Mutating a nanobody against the sulfurtransferase GlpE

Target, thiosulfate sulfurtransferase GlpE from Gammaproteobacteria: MTYQCISIDQATEIIDQGGATILDIRDPESFSQGNVENSIHVTNDNVETIINTADKSKPLIIYCYHGNSSKNAAEYFYNMGFKMSYSVDGGFEEWKLRLGNQ

Starting nanobody: QVQLQESGGGLVQAGGSLRLSCAASGRSFRILAMGWYRQAPGKERELVATITHRGITYYADSVRGRFTIARDNAKNTVYLQMNSLNPEDTAVYYCNAAGIGGDQPIFENYWGQGTQVTVSS

Co-folded model of the target and the binder:
């Protein structure tokens, strides 16, 4: 098994069930300008804290700008024990359009 | 971009030791997490050990207490000391570098070519 790619609709459904950890791997300025509610901004300074504190039995949802870089991150976190690691297709650039319509 | 080159593999008798090295090129070495993975014939690649840029280590249960990962930032090198080897440790060992790159805010994940470790009984 490995990480999986999911749509924004699938990510939203997983988040609505509760308990998911949401990671934003974009740059600090992009994160500050807008992000998915309750997401954790990932840096090289906090990755080990996330690995040690996040619930590995729950979904881990990872997004970047467009959904490409988050695949690399999802693979990495899967290998760290997060068996439900997801990369969000379309990234925040597409997700924000859906948030603006709501 | 980071390039990774493993060395130090070979044939060793059960109970023996080997030290793997992974030389990294590129500026991002100091900020990336480094790791070792292995793949035995017919199996998926599995985590062996990782070390963060701050030196925090993680080990698979199957190697805990026998293997030690270390990094030398001055030499841009990561090491895997493997002690008390058994035939089940036979695999191709791959070096890995992962994390957010210094110049681009993208998550990077680089792999070496691998080095064969064979443990005979």
């Amino acid at each position: 098994m490995t990480y999986q790619c999911i749509s924004i609709d699938q990510a939203t459904e997983i988040i609505d069930q509760g308990g998911a950890t949401i990671l934003d791997i974009r740059d600090p300025e992009s994160f500050s300008q807008g992000n998915v509610e309750n997401s954790i901004h990932v840096t090289n300074d906090n990755v080990e804290t996330i690995i040690n504190t996040a619930d590995k039995s729950k979904p881990l949802i990872i997004y970047c700008y467009h959904g490409n870089s988050s695949k690399n991150a999802a693979e990495y976190f899967y290998n760290m024990g997060f068996k439900m690691s997801y990369s969000v297709d379309g990234g925040f650039e597409e997700w924000k359009l859906r948030l603006g319509n709501q | 971009q980071v390039q990774l080159q493993e060395s130090g593999g070979g044939l060793v008798q059960a109970g023996g030791s080997l030290r793997l090295s992974c030389a990294a090129s590129g500026r991002s070495f100091r900020i990336l997490a480094m790791g070792w993975y292995r793949q035995a014939p017919g199996k998926e690649r599995e985590l062996v050990a990782t070390i963060t840029h701050r030196g925090i280590t993680y080990y698979a249960d199957s190697v805990r207490g026998r293997f030690t990962i270390a990094r030398d930032n001055a030499k841009n090198t990561v090491y895997l000391q493997m002690n008390s080897l058994n035939p089940e440790d036979t695999a191709v060992y791959y070096c890995n570098a992962a994390g957010i790159g210094g110049d681009q805010p993208i998550f990077e994940n680089y792999w070496g070519q691998g080095t064969q470790v064979t443990v005979s009984s």

The target's site combines helical residues, including E48, S69, N72, A73, E75, Y76, N79 and M80, with loop residues, including I25, D27, V42 to D45, and Y65. The nanobody's CDR2 faces mainly D45 and E48, its CDR3 runs from V42 across to Y76, and its framework touches N79 and M80. Numbering is sequential along each chain and follows no antibody scheme.

All verdicts on binding come from scoring the interfaces of predicted structures, so nothing here is measured. Each variant carries mutations in the nanobody and is compared with the template, the best design so far.

1. Q: What happens with T to F at position 50 (CDR2) and G to N at position 99 (CDR3)?
A: The pair is computed to be unfavorable. In the template, T50 rests on the target's M80 and G99 grazes its N44. The variant cannot be placed reliably on the target, so crowding by either larger side chain is only a guess.

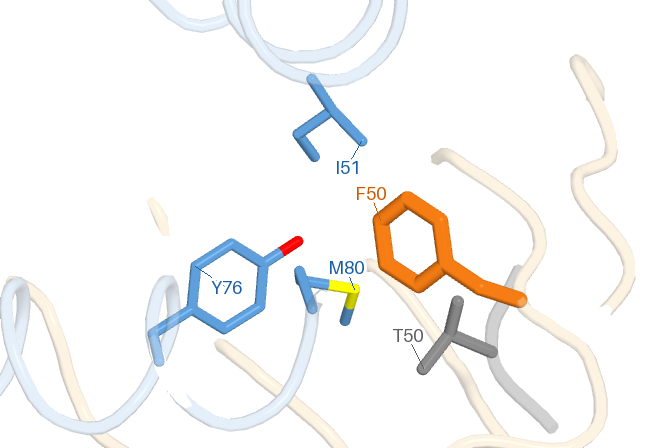
T to F at position 50 near target I51, Y76 and M80, with the old side chain gray, the new one orange and target residues blue. Each close-up shows one of several predicted models, with close polar atoms joined by dashes; some don't hold up in repeat predictions, and the text doesn't count them.

2. Q: How does T to V at position 52 (CDR2) fare alongside I to F at position 106 (CDR3)?
A: This variant is inferior by the score. T52 lies against the target's E48, and I106 against its S69. Valine removes a hydroxyl beside an acid, which may be costly, but there is no trustworthy model to show the new contacts.

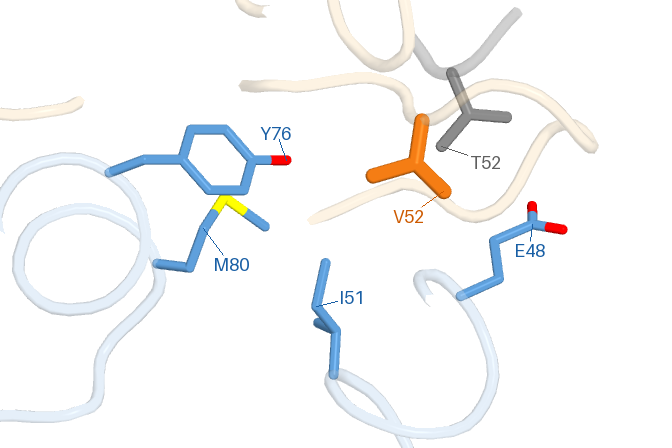
T to V at position 52, with target E48, I51, Y76 and M80.

3. Q: What follows from I to L at position 31 (CDR1), T to S at position 52 and I to L at position 100 (CDR3)?
A: The set is predicted to be beneficial and becomes the template. S52 adds a hydrogen bond to the target's E48, a plausible but unisolated source of the gain. L100 keeps isoleucine's contacts with target V42, T43 and N44, while L31 loses the backbone hydrogen bond to N44.

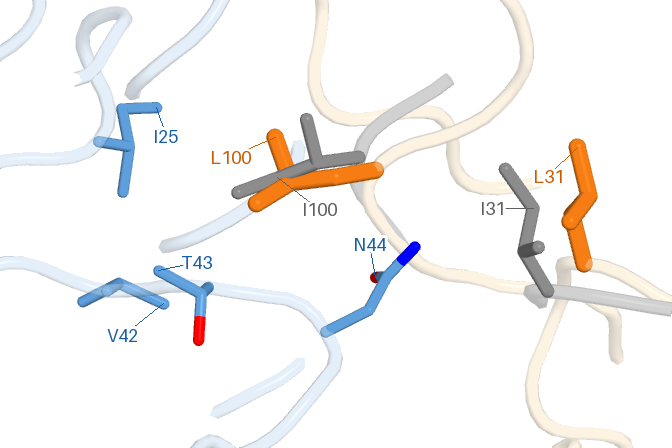
I to L at positions 31 and 100, with target I25, V42, T43 and N44.

4. Q: What is the effect of I to S at position 56 (CDR2) with E to H at position 108 (CDR3)?
A: The pair is predicted to stabilize the complex, and both mutations are carried forward. Where I56 only packs against the target's E48, S56 hydrogen bonds to it. Position 108 just brushes target N72 either way, though losing its negative charge could also help on this acidic target.

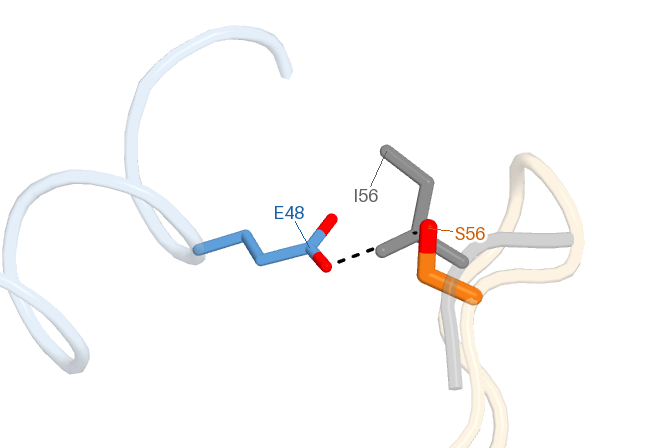
I to S at position 56 beside target E48.

5. Q: How do L to N at position 31 and A to L at position 33, both in CDR1, compare with the template?
A: They are predicted to be neutral, and the template stays. N31 restores the backbone hydrogen bond to target N44, and L33 packs on target Y76, which alanine hardly reaches. However, the nanobody's T50 and I106 lose contact with target M80 and S69, so gains and losses may cancel.

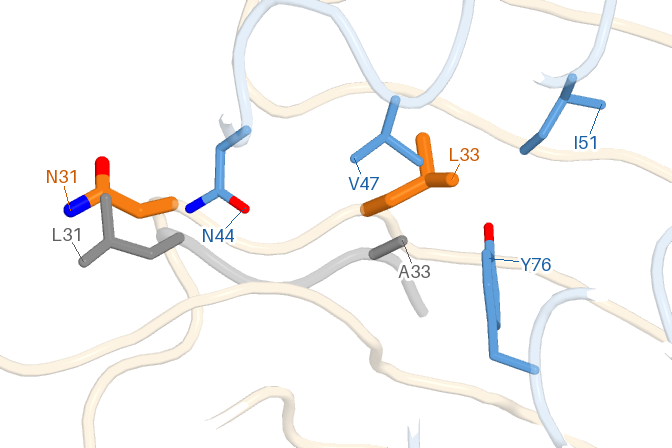
L to N at position 31 and A to L at position 33, with target N44, V47, I51 and Y76.

6. Q: What about S to R at position 56 with I to T at position 106?
A: The score is essentially unchanged, so neither is kept. R56 lies against the target's E48 without serine's hydrogen bond or a salt bridge, and T106 has less contact with target S69 than isoleucine does. The hydrogen bond from position 56 therefore seems dispensable.

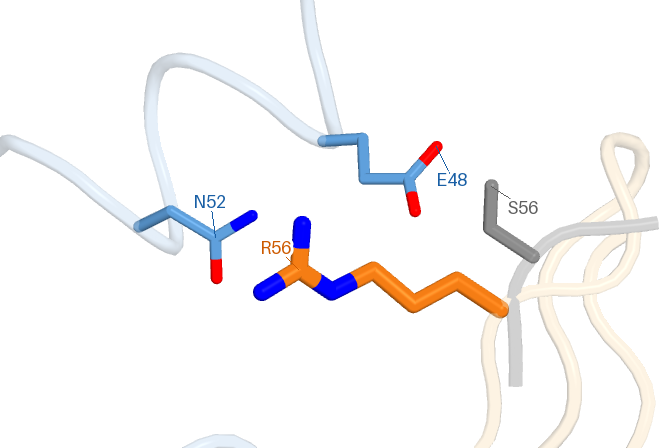
S to R at position 56, with target E48 and N52.

7. Q: What does P to G at position 105 (CDR3) do alone?
A: It is computed to be strongly favorable and joins the template. P105 has no consistent target contact by this stage, whereas G105 lightly touches target I25, R26, D27, Y65 and S69. The nanobody's F107 gains a backbone hydrogen bond to S69, although L100 loses one to target N44 and I106 leaves S69. Replacing a rigid ring with flexible glycine probably lets the loop settle closer.

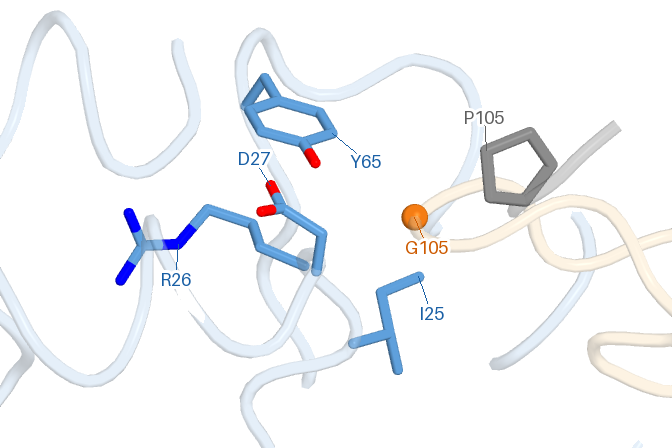
P to G at position 105 near target I25, R26, D27 and Y65, with the old binder laid onto the new pose.

8. Q: What results from A to F at position 33 plus, in CDR3, G to Y at position 101 and N to D at position 109?
A: The variant is predicted to destabilize the complex severely. F33 adds packing on target V47 and Y76, but Y101 loses glycine's backbone hydrogen bond to target N44. D109 still touches target N72, yet trades a hydrogen bond to target E75 for a negative charge beside it. Repulsion is a likely contributor.

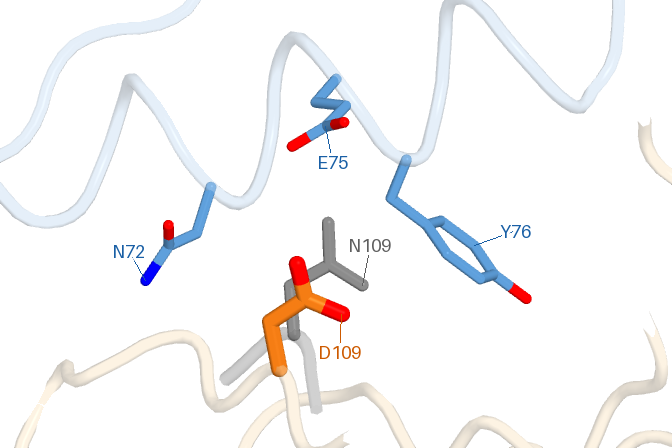
N to D at position 109, with target N72, E75 and Y76.

9. Q: How does the template respond to T to S at position 50, S to V at position 52 and A to M at position 98 (CDR3)?
A: The result is far inferior by the score. S50 and M98 keep their predecessors' packing on target M80 and Y76, respectively, but V52 cannot hydrogen bond to target E48. The nanobody's F107 also loses its bond to target S69 and its packing on N72, hinting that methionine may disturb CDR3.

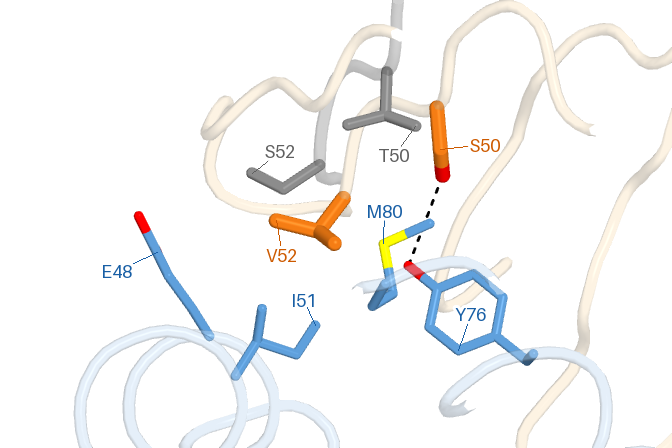
T to S at position 50 and S to V at position 52, with target E48, I51, Y76 and M80.

10. Q: What comes of L to M at position 31, H to F at position 53 (CDR2) and G to T at position 101?
A: These mutations are predicted to be deleterious. Positions 31 and 53 touch the target's N44 much as before, while T101 loses the backbone hydrogen bond to it. Both replacements of G101 break this bond, suggesting that it depends on glycine's size or flexibility.

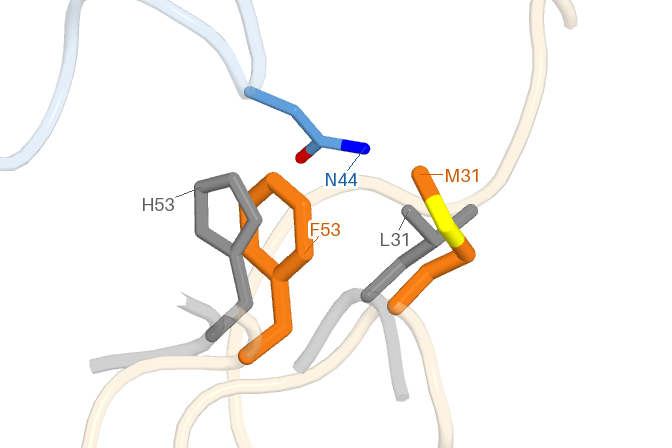
L to M at position 31 and H to F at position 53, around target N44.

11. Q: What is the outcome of H to M at position 53, L to I at position 100 and G to S at position 105?
A: The combination is computed to be unfavorable. M53 still packs on target N44, and I100 keeps leucine's packing on target V42 and T43 while adding a backbone hydrogen bond to N44. S105 loses glycine's light contacts with target R26 and S69. These small differences do not clearly explain the decline.

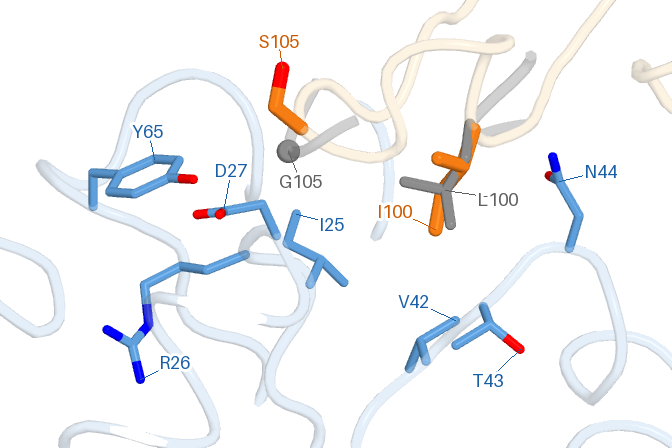
L to I at position 100 and G to S at position 105, with target I25 to D27, V42 to N44, and Y65.

12. Q: What happens with R to K at position 54 (CDR2) and N to F at position 109?
A: The pair is predicted to be highly deleterious. R54 pairs with target E48 in this template, whereas K54 pairs with target D45. F109 gives up asparagine's hydrogen bond to target E75 and packs on target I25, A73, Y76 and F77. The nanobody shifts and its framework contacts rearrange, so the ring may reach this hydrophobic patch at the expense of the overall fit.

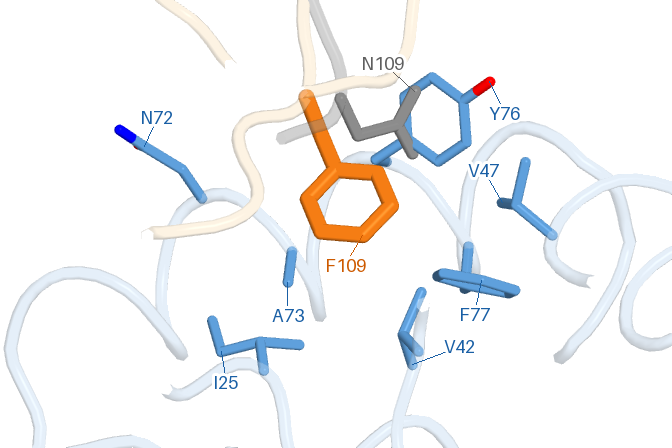
N to F at position 109 near target I25, A73, Y76 and F77, with the old binder laid onto the new pose.

13. Q: How do L to Y at position 100 and G to T at position 102 (CDR3) fare?
A: The variant is superior by the score and becomes the template. L100 packs only on target V42 and T43. Y100 extends that packing to I25 and N44 and hydrogen bonds to the backbone of I25 and V42. Position 102 has no lasting contact either way, so tyrosine is the likelier contributor.

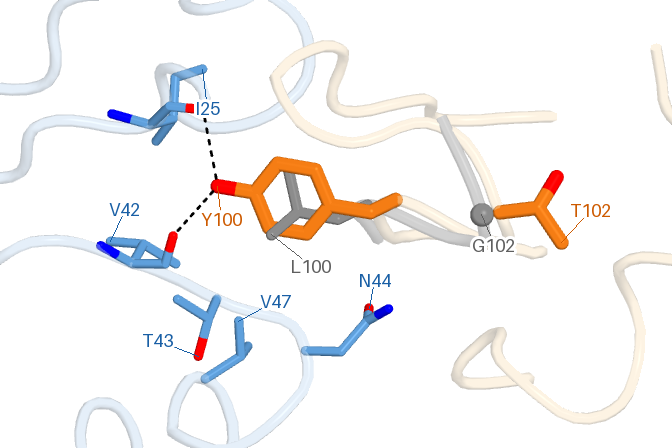
L to Y at position 100 and G to T at position 102, with target I25, V42 to N44, and V47.

14. Q: What does A to F at position 98 do alone?
A: It is predicted to destabilize the complex greatly. A98 sits against the target's Y76, and with phenylalanine no dependable binding arrangement emerges. The space probably fits a methyl group but not a ring.

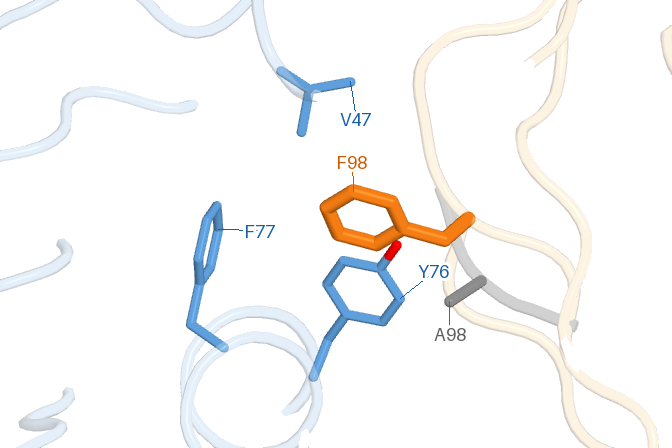
A to F at position 98, with target V47, Y76 and F77.

15. Q: What if A to F at position 98 comes with R to G at position 54 and Q to R at position 104 (CDR3)?
A: This is computed to be very unfavorable. R104 forms a salt bridge with target D27, which glutamine only skims, and F98 packs on target Y76 as the nanobody shifts. G54 loses arginine's salt bridge and hydrogen bond to target D45, bonding instead to target E48 through its backbone. The new charge pair does not make up for the other changes.

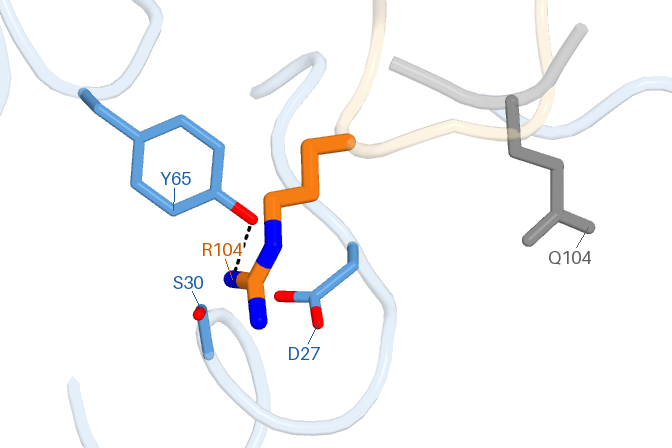
Q to R at position 104 near target D27, S30 and Y65, with the old binder laid onto the new pose.

16. Q: What follows from N to V at position 96 (CDR3) with G to S at position 105?
A: The variant is markedly inferior by the score and has no reliable placement. In the template, N96 grazes target Y76 and G105 lies near target I25 to D27. A second decline with S105 fits a preference for glycine, though serine is never tested alone.

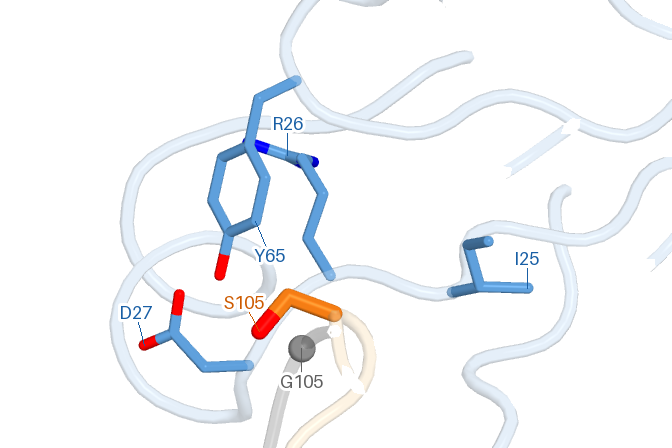
G to S at position 105 near target I25 to D27 and Y65, with the variant laid onto the earlier design's pose.

17. Q: What is the effect of F to Y at position 107 (CDR3) alone?
A: It is predicted to be strongly deleterious. The ring still packs on target N72, A73 and Y76, and the backbone still bonds to N72, but the bond to target S69 disappears. Other hydrogen bonds rearrange, with S52 losing its bond to target E48. The added hydroxyl probably suits this largely nonpolar pocket poorly.

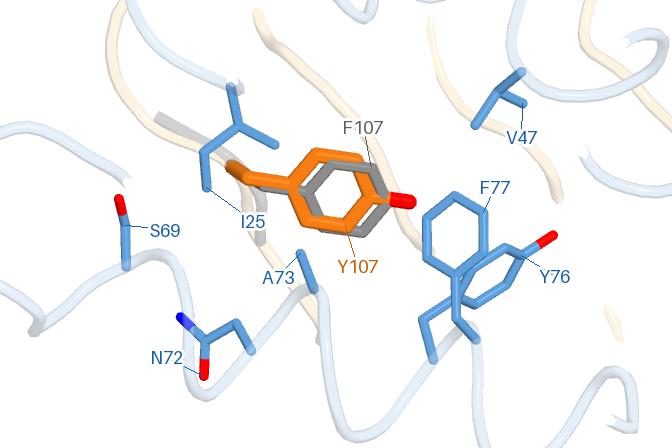
F to Y at position 107, with target I25, S69, N72, A73, Y76 and F77.

18. Q: What results from R to H at position 54, Y to E at position 100 and F to V at position 107?
A: The set is computed to be highly unfavorable, with no credible model of the complex. It replaces the arginine paired with target D45 and the rings lying on target V42 and Y76. Any of these losses could be responsible.

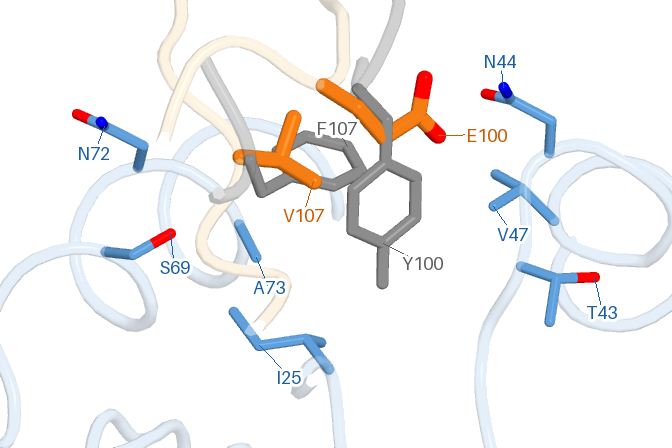
Y to E at position 100 and F to V at position 107 near target I25, T43, N44, N72 and A73, with the variant laid onto the earlier design's pose.

19. Q: How do S to T at position 28 (CDR1), Y to L at position 100 and N to V at position 109 fare?
A: They are predicted to destabilize the complex. Position 28 makes no steady contact either way. L100 retains packing on target V42 and T43 but loses tyrosine's wider reach and hydrogen bonds. V109 stays on target N72 without bonding to target E75. Either polar loss may matter.

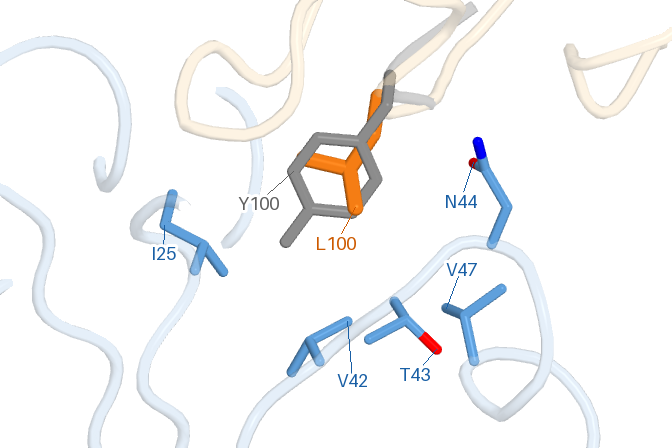
Y to L at position 100, with target I25, V42 to N44, and V47.

The best design is variant 13, which is far superior to the start by the score and has a confidently predicted interface. It carries L31, S52, S56, Y100, T102, G105 and H108.

Final nanobody: QVQLQESGGGLVQAGGSLRLSCAASGRSFRLLAMGWYRQAPGKERELVATISHRGSTYYADSVRGRFTIARDNAKNTVYLQMNSLNPEDTAVYYCNAAGYGTDQGIFHNYWGQGTQVTVSS

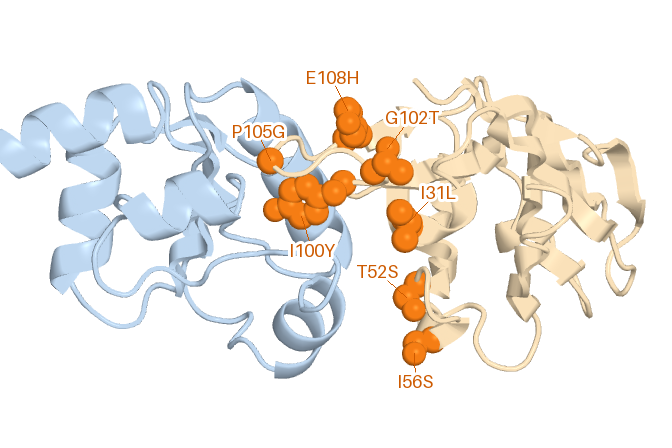
The final complex, with the target pale blue, the nanobody pale orange and side chains that differ from the start as orange spheres.

The predictions favor an interface carried by two CDR3 rings: tyrosine at position 100, packing and hydrogen bonding around target I25 and V42, and phenylalanine at 107, against target N72, A73 and Y76. Small residues support them, with alanine at 98 and glycine at 105 and probably 101.

The target's acids appear to want hydrogen bond donors or positive charges. The nanobody's S52 and, less critically, S56 meet E48, its R54 meets D45, and its N109 and framework R45 meet E75. The nanobody's Y37, L47 and T50 cover target N79 and M80.

The clearest things to avoid are a ring at position 98, proline at 105 and a hydroxyl on the ring at 107. Variants with valine at 52, or with an acidic or hydrophobic residue at 109, are also predicted to bind less well, though always in company with other mutations.